# Reading a TOM20 groove through one nanobody's mutants

The most distinctive residue at this site is a phenylalanine on a target helix, lying among other nonpolar side chains with glutamates close by. The target is the mitochondrial import receptor subunit TOM20 from Pezizomycotina, a group of filamentous fungi. TOM20 helps recognise proteins destined for import into mitochondria. The binder is a nanobody, a single antibody domain that makes contact mainly through three loops, CDR1 to CDR3. Everything said here about structure and binding comes from computational prediction, and none of it was measured.

Target sequence: MERAVKEEAEAQGAMQREVIKKVVQQAKDEGFPTDLEDKESYFMSQVAQGEALTGEDPIEAALCFYKALKVYPQPKDLISIYDKTVPKEVLEILAEMVALDAGLKLGTFTGEGAPAESHGVE

Starting nanobody sequence: QVQLVESGGGLVQAGGSLRLSCAASRRDIELYAMAWFRQAPGKEREFVAKILIDNVFTTYGDSVKGRFTISRDNAEYLVYLQMDSLKPEDTAVYYCAAIPILRASNSAEKYDYWGQGTQVTVSS

Backbone model:
């Protein structure tokens, strides 16, 4: 029983990591707005959705916060706000998403665990 | 609790300029989106402008777009509203408001904290 529970938890963790990789890559493939006005609208939509999903779907909530980071001009400032306002479960998932994106060089936020090499696509 | 104090209101002729300031009482004001609303006698409170963490992501009401500029100085805990090309229709009490950044909105009913307001009167 204890061994079966541990094995199931490890399998769920591995599956979650694969889902995170997939949704991050899908978001990159869909692209992000480049015009300033579209960035502002996108940012506000994504943070509103992320907050709404926090209690329901932590992976989707984290994805929304990740997408908002991609359009924000100074992502370190936004991360400081996330650290103070977003639940820890969502933050841990968000940290994994940020680690998959070399373009978001946030340092201390991604330094909690193993450093993310320029892992992912080259 | 955030306390907000507006200043800089007054009487100005049409076509003139005025700069409003909003001082915040808390050191963590950078965690808040800041906004200006205005209310003319007998009218509903109207969204004027809002600003997020920095001076890049700003939003304006249609009636003031191109004439008003919102900015913030987080180091001094200040938010400004620069009002240019003023019209008599801009006459109102102007209110500074704050809401946690992740819940930023153009709707007055969403805001948690409000100043007491400062009167702006634009004469023709």

Residues are numbered sequentially along each chain, not by an antibody scheme. The phenylalanine is the target's Phe43. Around it lie the target's Leu36, Met44, Val47, Phe65 and Ile81, with Glu40 and Glu51 supplying negative charge and Tyr72 and Pro73 forming a loop at one edge. In the starting model, the binder's CDR2 residue Phe57 covered Phe43 and that loop, CDR3 residue Leu102 reached Val47, Phe65 and Tyr82, and Arg103 paired with Glu51. Each mutant below was compared with the parent sequence, meaning the best design up to that point.

1. Affinity after Lys50 to Arg was predicted to stand above that of the parent sequence. Residue 50 is in CDR2, where the binder's lysine had rested against the target's Met44. The arginine kept that contact and added a salt bridge with the target's Glu40. The extra opposite-charge pairing probably accounts for the gain. Arg50 was carried forward into the new parent sequence.

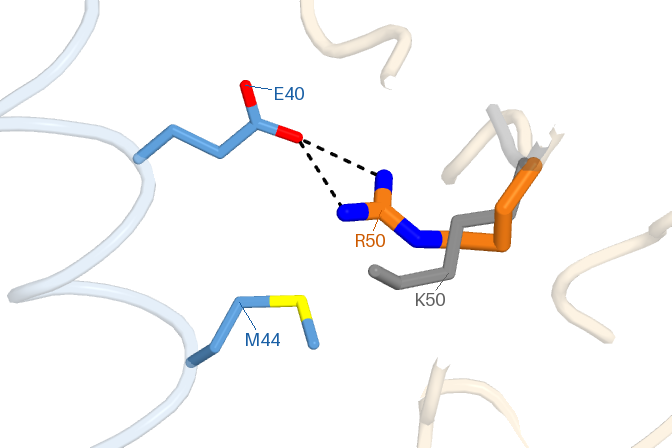
Lys50 to Arg, with the old side chain in gray, the new one in orange and the target's Glu40 and Met44 in blue. These views use one predicted model apiece and draw its polar contacts as dashes; the text goes by what most predictions agree on, which may be fewer bonds.

2. Scored next: Asp54 to Glu. Predicted verdict: loss. This CDR2 aspartate sat near the target's Tyr72, and also near Asp77, which carries the same negative charge. The longer glutamate held no lasting contact with the target, although the neighbouring Val56 now touched Tyr72. The extra length may simply have suited this crowded spot badly. Asp54 stayed.

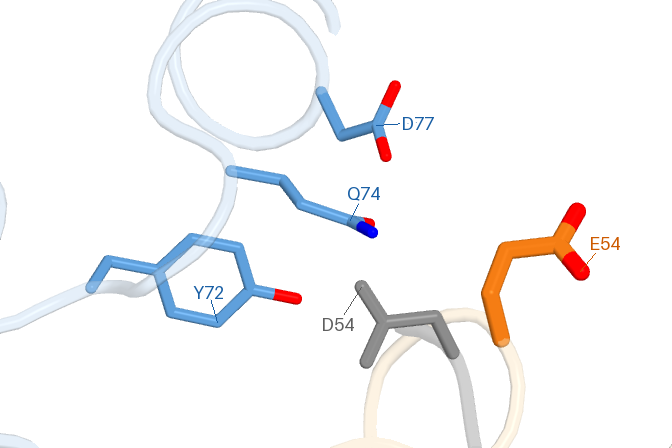
Asp54 to Glu, shown with the target's Tyr72, Gln74 and Asp77.

3. What the Leu102 to Phe variant did to binding, relative to the parent sequence, was predicted to be an improvement. In CDR3, Leu102 had packed against the target's Val47 and Phe65. The phenylalanine kept both and also reached Glu51, Tyr82 and Val86, while the binder's Glu30 came to rest on Ile81. A larger, aromatic side chain likely filled this nonpolar pocket better. Phe102 joined Arg50 in the parent sequence.

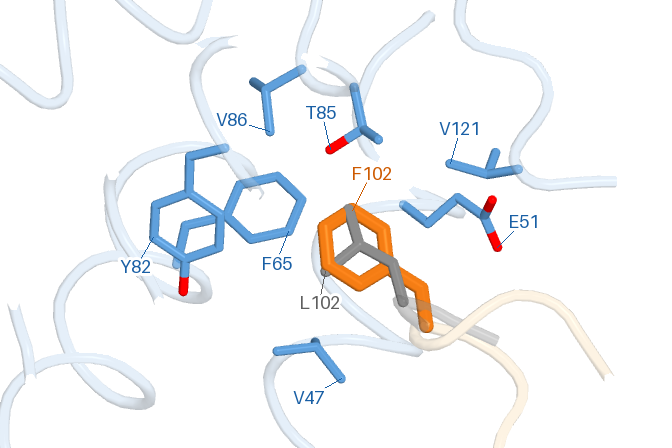
Leu102 to Phe, shown with target residues including Val47, Glu51, Phe65, Tyr82 and Val86.

4. After Phe57 to Leu, the binder was predicted to show a loss in affinity relative to the parent sequence. Phe57, in CDR2, had spread over the target's Leu36, Lys39, Glu40, Phe43, Tyr72 and Pro73. Leucine kept only the Tyr72 contact. Phe102 picked up Ile81, but that did not make up the difference. Leucine is still nonpolar, so the likely shortfall is size and aromatic surface. Phe57 was retained.

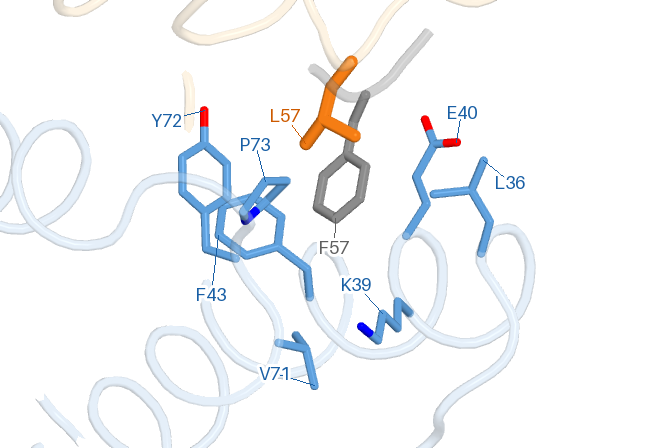
Phe57 to Leu, shown with target residues including Leu36, Lys39, Glu40, Phe43, Tyr72 and Pro73.

5. Following Arg50 to Ser, binding to the target was predicted to be reduced. The parent's Arg50 paired with the target's Glu40 and lay along Met44. Serine is short and uncharged, and it held neither contact. The loss fits the idea that this position benefits from a long, positively charged side chain. Arg50 remained in place.

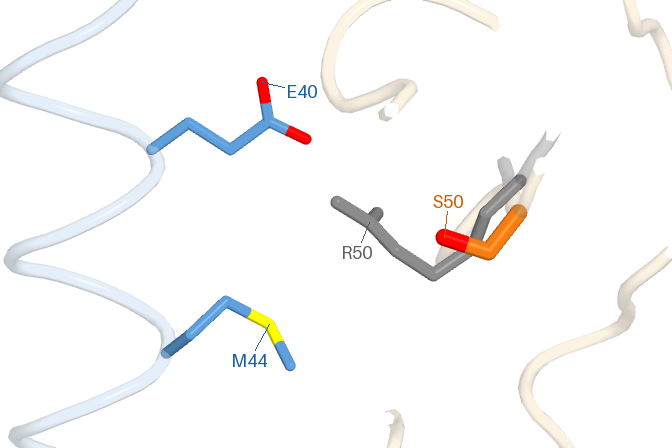
Arg50 to Ser, shown with the target's Glu40 and Met44.

6. Affinity after Asp54 to Phe was predicted to stand below that of the parent sequence. The edit removed the negative charge near the target's Asp77, and the new phenylalanine lay against that residue. Next door, the backbone of the binder's Ile53 gained a hydrogen bond to Tyr72, while its side chain lost Leu78. Removing the like charge was therefore not enough, perhaps because a bulky aromatic gains little beside a charged aspartate. Asp54 stayed again.

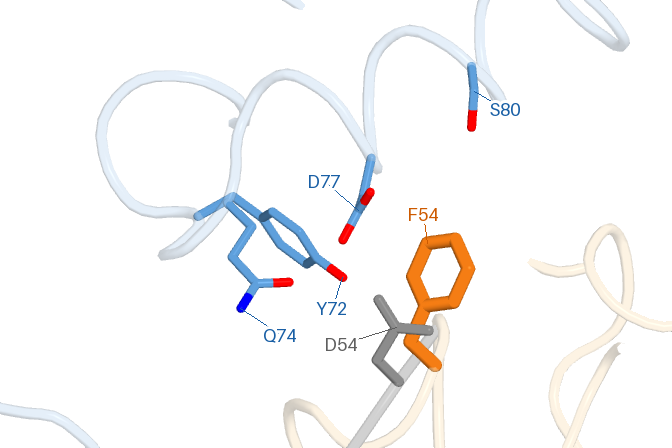
Asp54 to Phe, shown with the target's Tyr72, Gln74, Asp77 and Ser80.

7. Scored next: Tyr32 to Thr. Predicted verdict: loss, and a large one. Tyr32 is in CDR1 and had no lasting contact with the target, nor did the threonine that replaced it. The one recorded change was that the binder's Glu30 came away from the target's Ile81. That seems too little to explain so large a drop. Tyr32 may instead support the binder's own loops, but the contacts cannot confirm it. Tyr32 was kept.

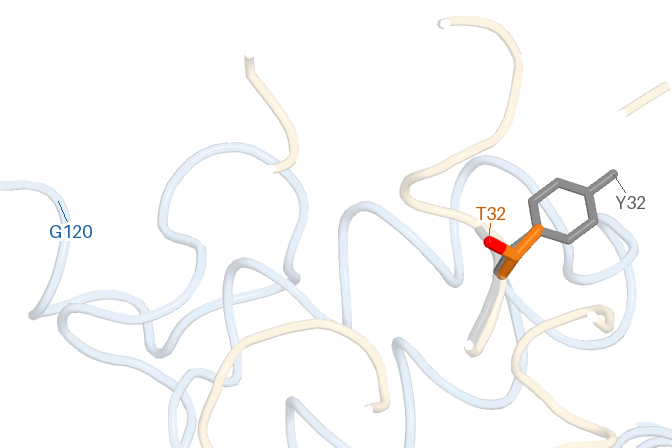
Tyr32 to Thr, shown with the target's Gly120.

8. What the Asp54 to Glu variant did to binding, relative to the parent sequence, was predicted to be a reduction. This repeated the edit from the second mutant, now with Phe102 in the background instead of Leu102. Once more the glutamate found no lasting partner on the target. Both side chains are negatively charged, so the added length is the likelier problem. The parent sequence kept Asp54.

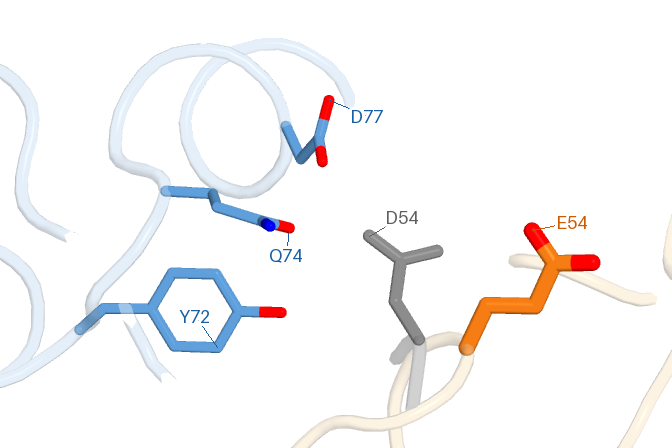
Asp54 to Glu in the Phe102 background, shown with the target's Tyr72, Gln74 and Asp77.

9. After Arg50 to Gly, the binder was predicted to show a large loss in affinity relative to the parent sequence. Glycine has no side chain, so both the salt bridge with the target's Glu40 and the packing on Met44 disappeared. Phe102 gained Ile81, which did not compensate. The drop was bigger than with serine, although neither residue touched the target, so the contacts do not explain the gap between them. Arg50 held its place.

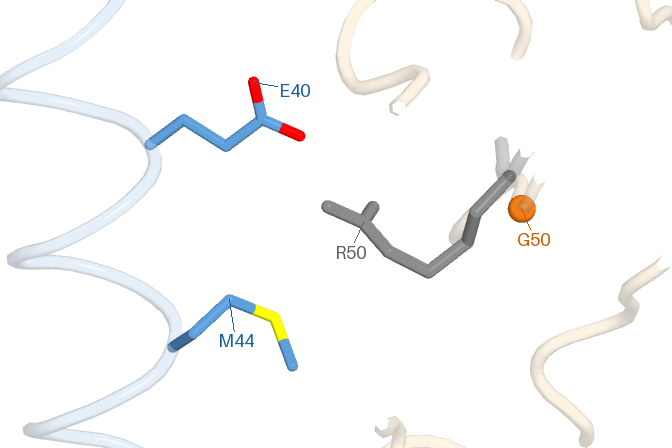
Arg50 to Gly, shown with the target's Glu40 and Met44.

10. Following Leu52 to His, binding to the target was predicted to be greatly reduced. Leu52, in CDR2, packed on the target's Phe43. On paper the histidine did more: it touched Phe43 and Met44, while Lys65 formed a salt bridge with Glu37 and Phe102 reached Ile81. More contacts did not mean better predicted binding. A likely reason is that histidine is more polar than leucine and pays a price for being buried against nonpolar residues. Leu52 was retained.

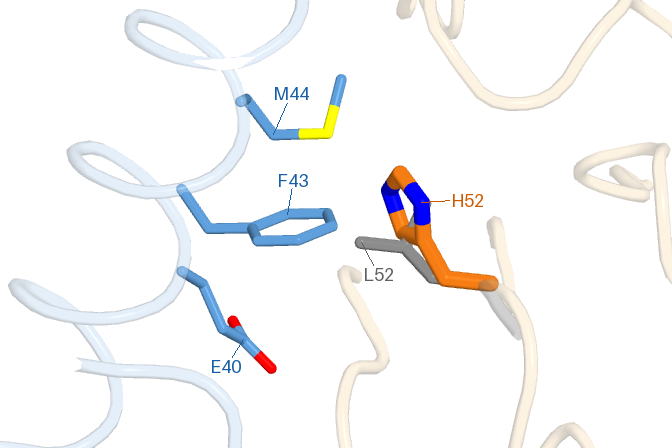
Leu52 to His, shown with the target's Glu40, Phe43 and Met44.

11. Affinity after Leu31 to Lys was predicted to stand far below that of the parent sequence. Leu31, in CDR1, had packed on the target's Ile81, Lys84 and Thr85. Lysine still reached Lys84 and Thr85 but lost Ile81. It also placed a positive charge next to the target's own Lys84, and that repulsion probably contributed. Leu31 stayed.

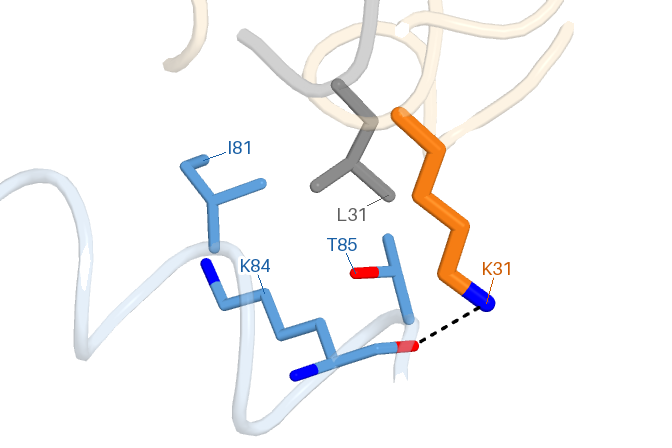
Leu31 to Lys, shown with the target's Ile81, Lys84 and Thr85.

12. Scored next: Ile101 to Trp. Predicted verdict: neutral. In the parent, this CDR3 isoleucine only grazed the target's Ile81. Tryptophan covered Phe43, Val47, Leu78, Ile81 and Tyr82 and formed a hydrogen bond to Thr85. Meanwhile the neighbouring Phe102 lost Tyr82 and Val86. The large new side chain may have taken space that Phe102 had been using, so that gains and losses cancelled. With no predicted advantage, the edit was not carried forward.

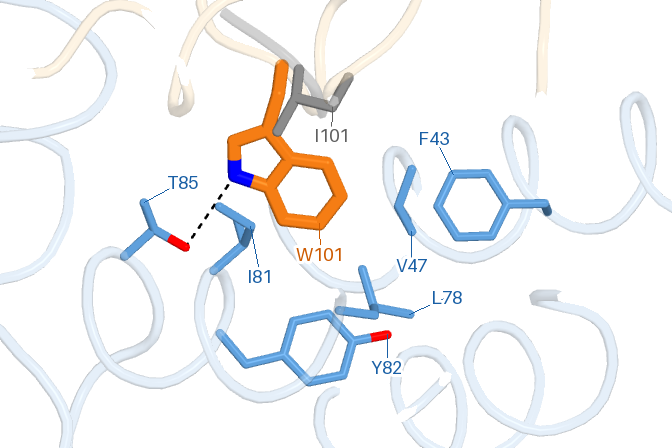
Ile101 to Trp, shown with the target's Phe43, Val47, Leu78, Ile81, Tyr82 and Thr85.

13. What the Ala104 to Leu variant did to binding, relative to the parent sequence, was predicted to be a large reduction. Ala104, in CDR3, had lightly brushed the target's Met44. Leucine packed on both Phe43 and Met44, but contacts elsewhere broke: Glu30 left Ile81, Leu31 left Thr85, and Arg50 lost its salt bridge with Glu40. The added bulk probably pushed the binder out of its better fit. Ala104 was kept.

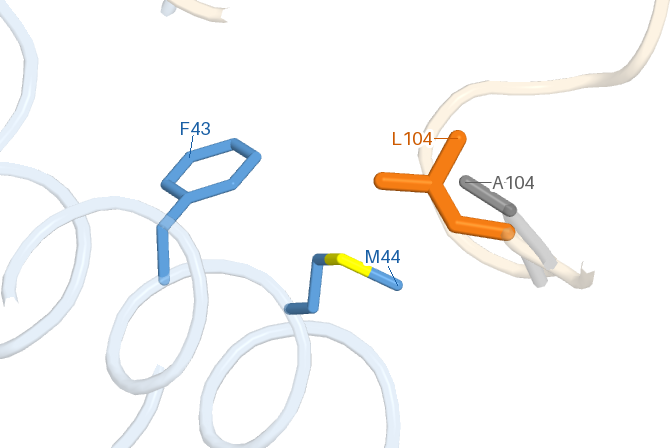
Ala104 to Leu, shown with the target's Phe43 and Met44.

14. After Pro100 to Ile, the binder was predicted to show a gain in affinity over the parent sequence. Pro100, in CDR3, had no lasting contact with the target. Isoleucine made only a faint one with Thr85, and Phe102 gave up Val86. These contacts do not explain the improvement, and its cause remains open. Ile100 entered the parent sequence alongside Arg50 and Phe102.

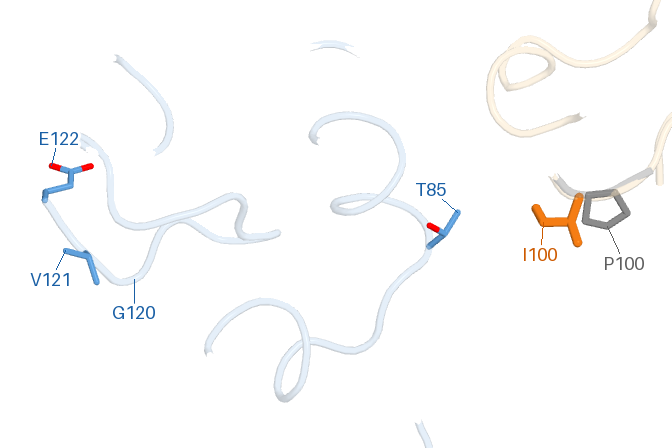
Pro100 to Ile, shown with the target's Thr85, Gly120, Val121 and Glu122.

15. Following Ile100 to Arg, binding to the target was predicted to be reduced. The isoleucine had barely met the target's Thr85, whereas arginine formed a hydrogen bond to it, and Phe102 regained Val86. The contact list looked richer, yet the prediction was poorer. One possible reason is the cost of moving a charged side chain out of water for a single uncharged partner. Ile100 remained.

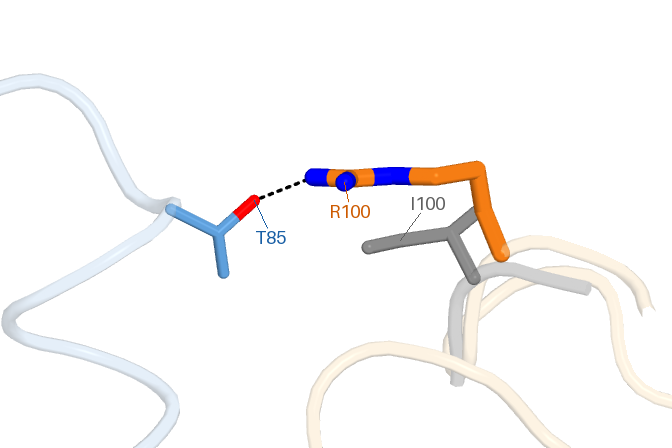
Ile100 to Arg, shown with the target's Thr85.

16. Affinity after Ile53 to Thr was predicted to stand level with that of the parent sequence. Ile53, in CDR2, had packed on the target's Tyr72, Leu78 and Ile81. Threonine kept Ile81 and exchanged the other packing for a hydrogen bond to Tyr72. The polar contact plausibly balanced the lost nonpolar surface. The parent sequence went on unchanged, with Ile53.

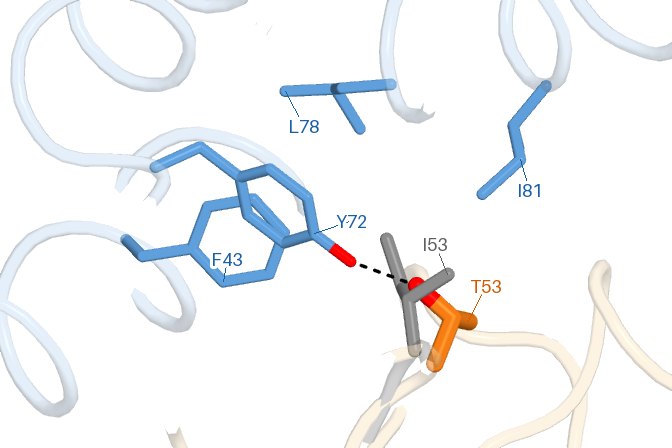
Ile53 to Thr, shown with the target's Phe43, Tyr72, Leu78 and Ile81.

17. Scored next: Arg103 to Phe. Predicted verdict: loss. Arg103, in CDR3, had both packed on the target's Glu51 and formed a salt bridge with it. Phenylalanine kept the packing but could not supply the charge, and the adjacent Phe102 lost Tyr82. Losing the opposite-charge pair is the likeliest reason for the drop. Arg103 stayed.

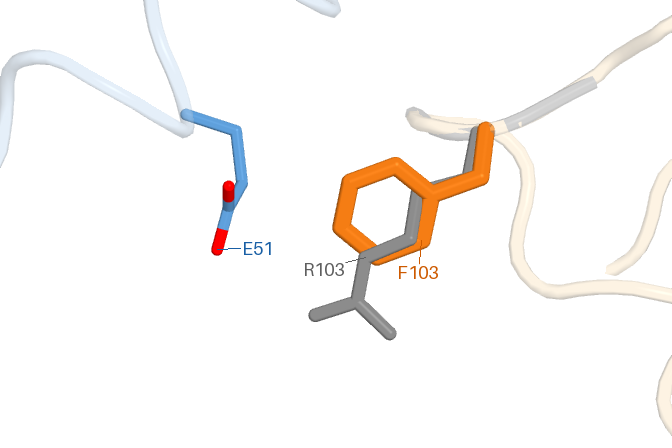
Arg103 to Phe, shown with the target's Glu51.

18. What the Ile53 to Pro variant did to binding, relative to the parent sequence, was predicted to be an improvement. Proline kept Ile81 but gave up the target's Tyr72 and Leu78. Around it, Asp54 packed on Pro73, Thr59 formed a hydrogen bond to Glu40, and Ile101 settled on Ile81. The smaller local footprint does not explain the gain, though these neighbouring contacts may. Pro53 was carried forward.

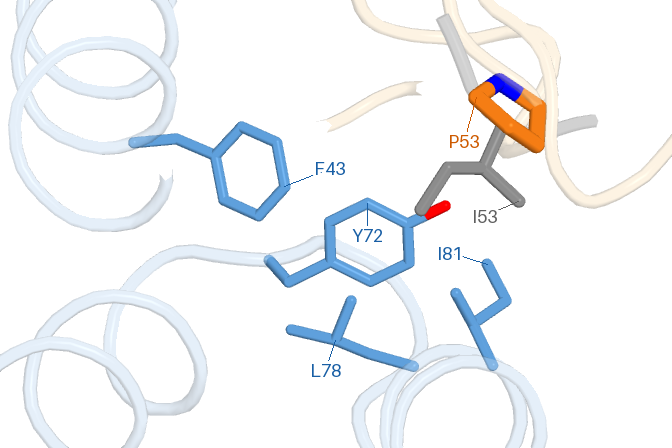
Ile53 to Pro, shown with the target's Phe43, Tyr72, Leu78 and Ile81.

That last mutant was the overall best. It differs from the starting nanobody by Lys50 to Arg, Leu102 to Phe, Pro100 to Ile and Ile53 to Pro, and its predicted affinity is far better than the start's.

Final nanobody sequence: QVQLVESGGGLVQAGGSLRLSCAASRRDIELYAMAWFRQAPGKEREFVARILPDNVFTTYGDSVKGRFTISRDNAEYLVYLQMDSLKPEDTAVYYCAAIIIFRASNSAEKYDYWGQGTQVTVSS

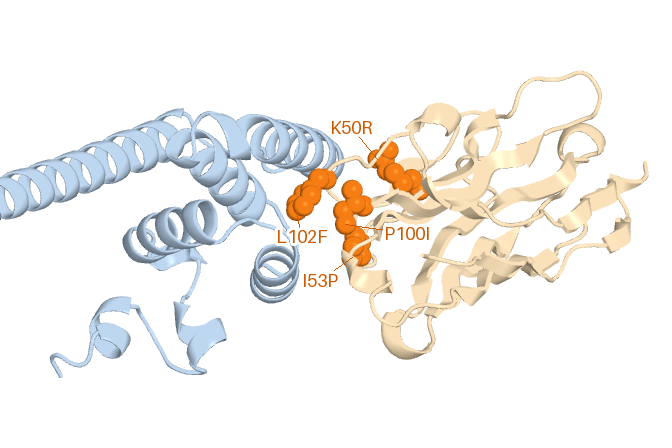
The whole final complex, with the target in pale blue, the binder in pale orange and the side chains that differ from the start as orange spheres.

What does this target want from a binder? The predictions favor a nonpolar core with positive charge placed opposite the target's glutamates. At the core, binder position 57 calls for a large aromatic to cover Phe43, Tyr72 and Pro73, since leucine fell short. Position 102 also favored phenylalanine over leucine, among Val47, Phe65 and Tyr82. Positions 31 and 52 favored leucine: lysine beside the target's Lys84 and histidine against Phe43 both came with large predicted losses.

For charge, position 50 favored arginine, which reached Glu40 while lying on Met44. Lysine ranked below it, and serine and glycine also lost ground. Position 103 favored arginine opposite Glu51, where an aromatic was no substitute.

Other positions call for restraint. Position 104 favored small alanine over leucine. Position 54 favored aspartate over both glutamate and phenylalanine, so larger side chains look risky there. Position 101 tolerated tryptophan without benefit. Position 53 accepted threonine and improved with proline, while position 100 favored isoleucine over proline and arginine, for reasons the contacts leave unclear. Tyr32 is best left alone, even though it does not touch the target.

The broader lesson is to avoid judging an edit by how many contacts it adds. Histidine at 52, leucine at 104 and arginine at 100 all gained contacts and were still predicted to bind less well. At this site, the predictions favor side chains whose size and charge match their surroundings without disturbing their neighbours.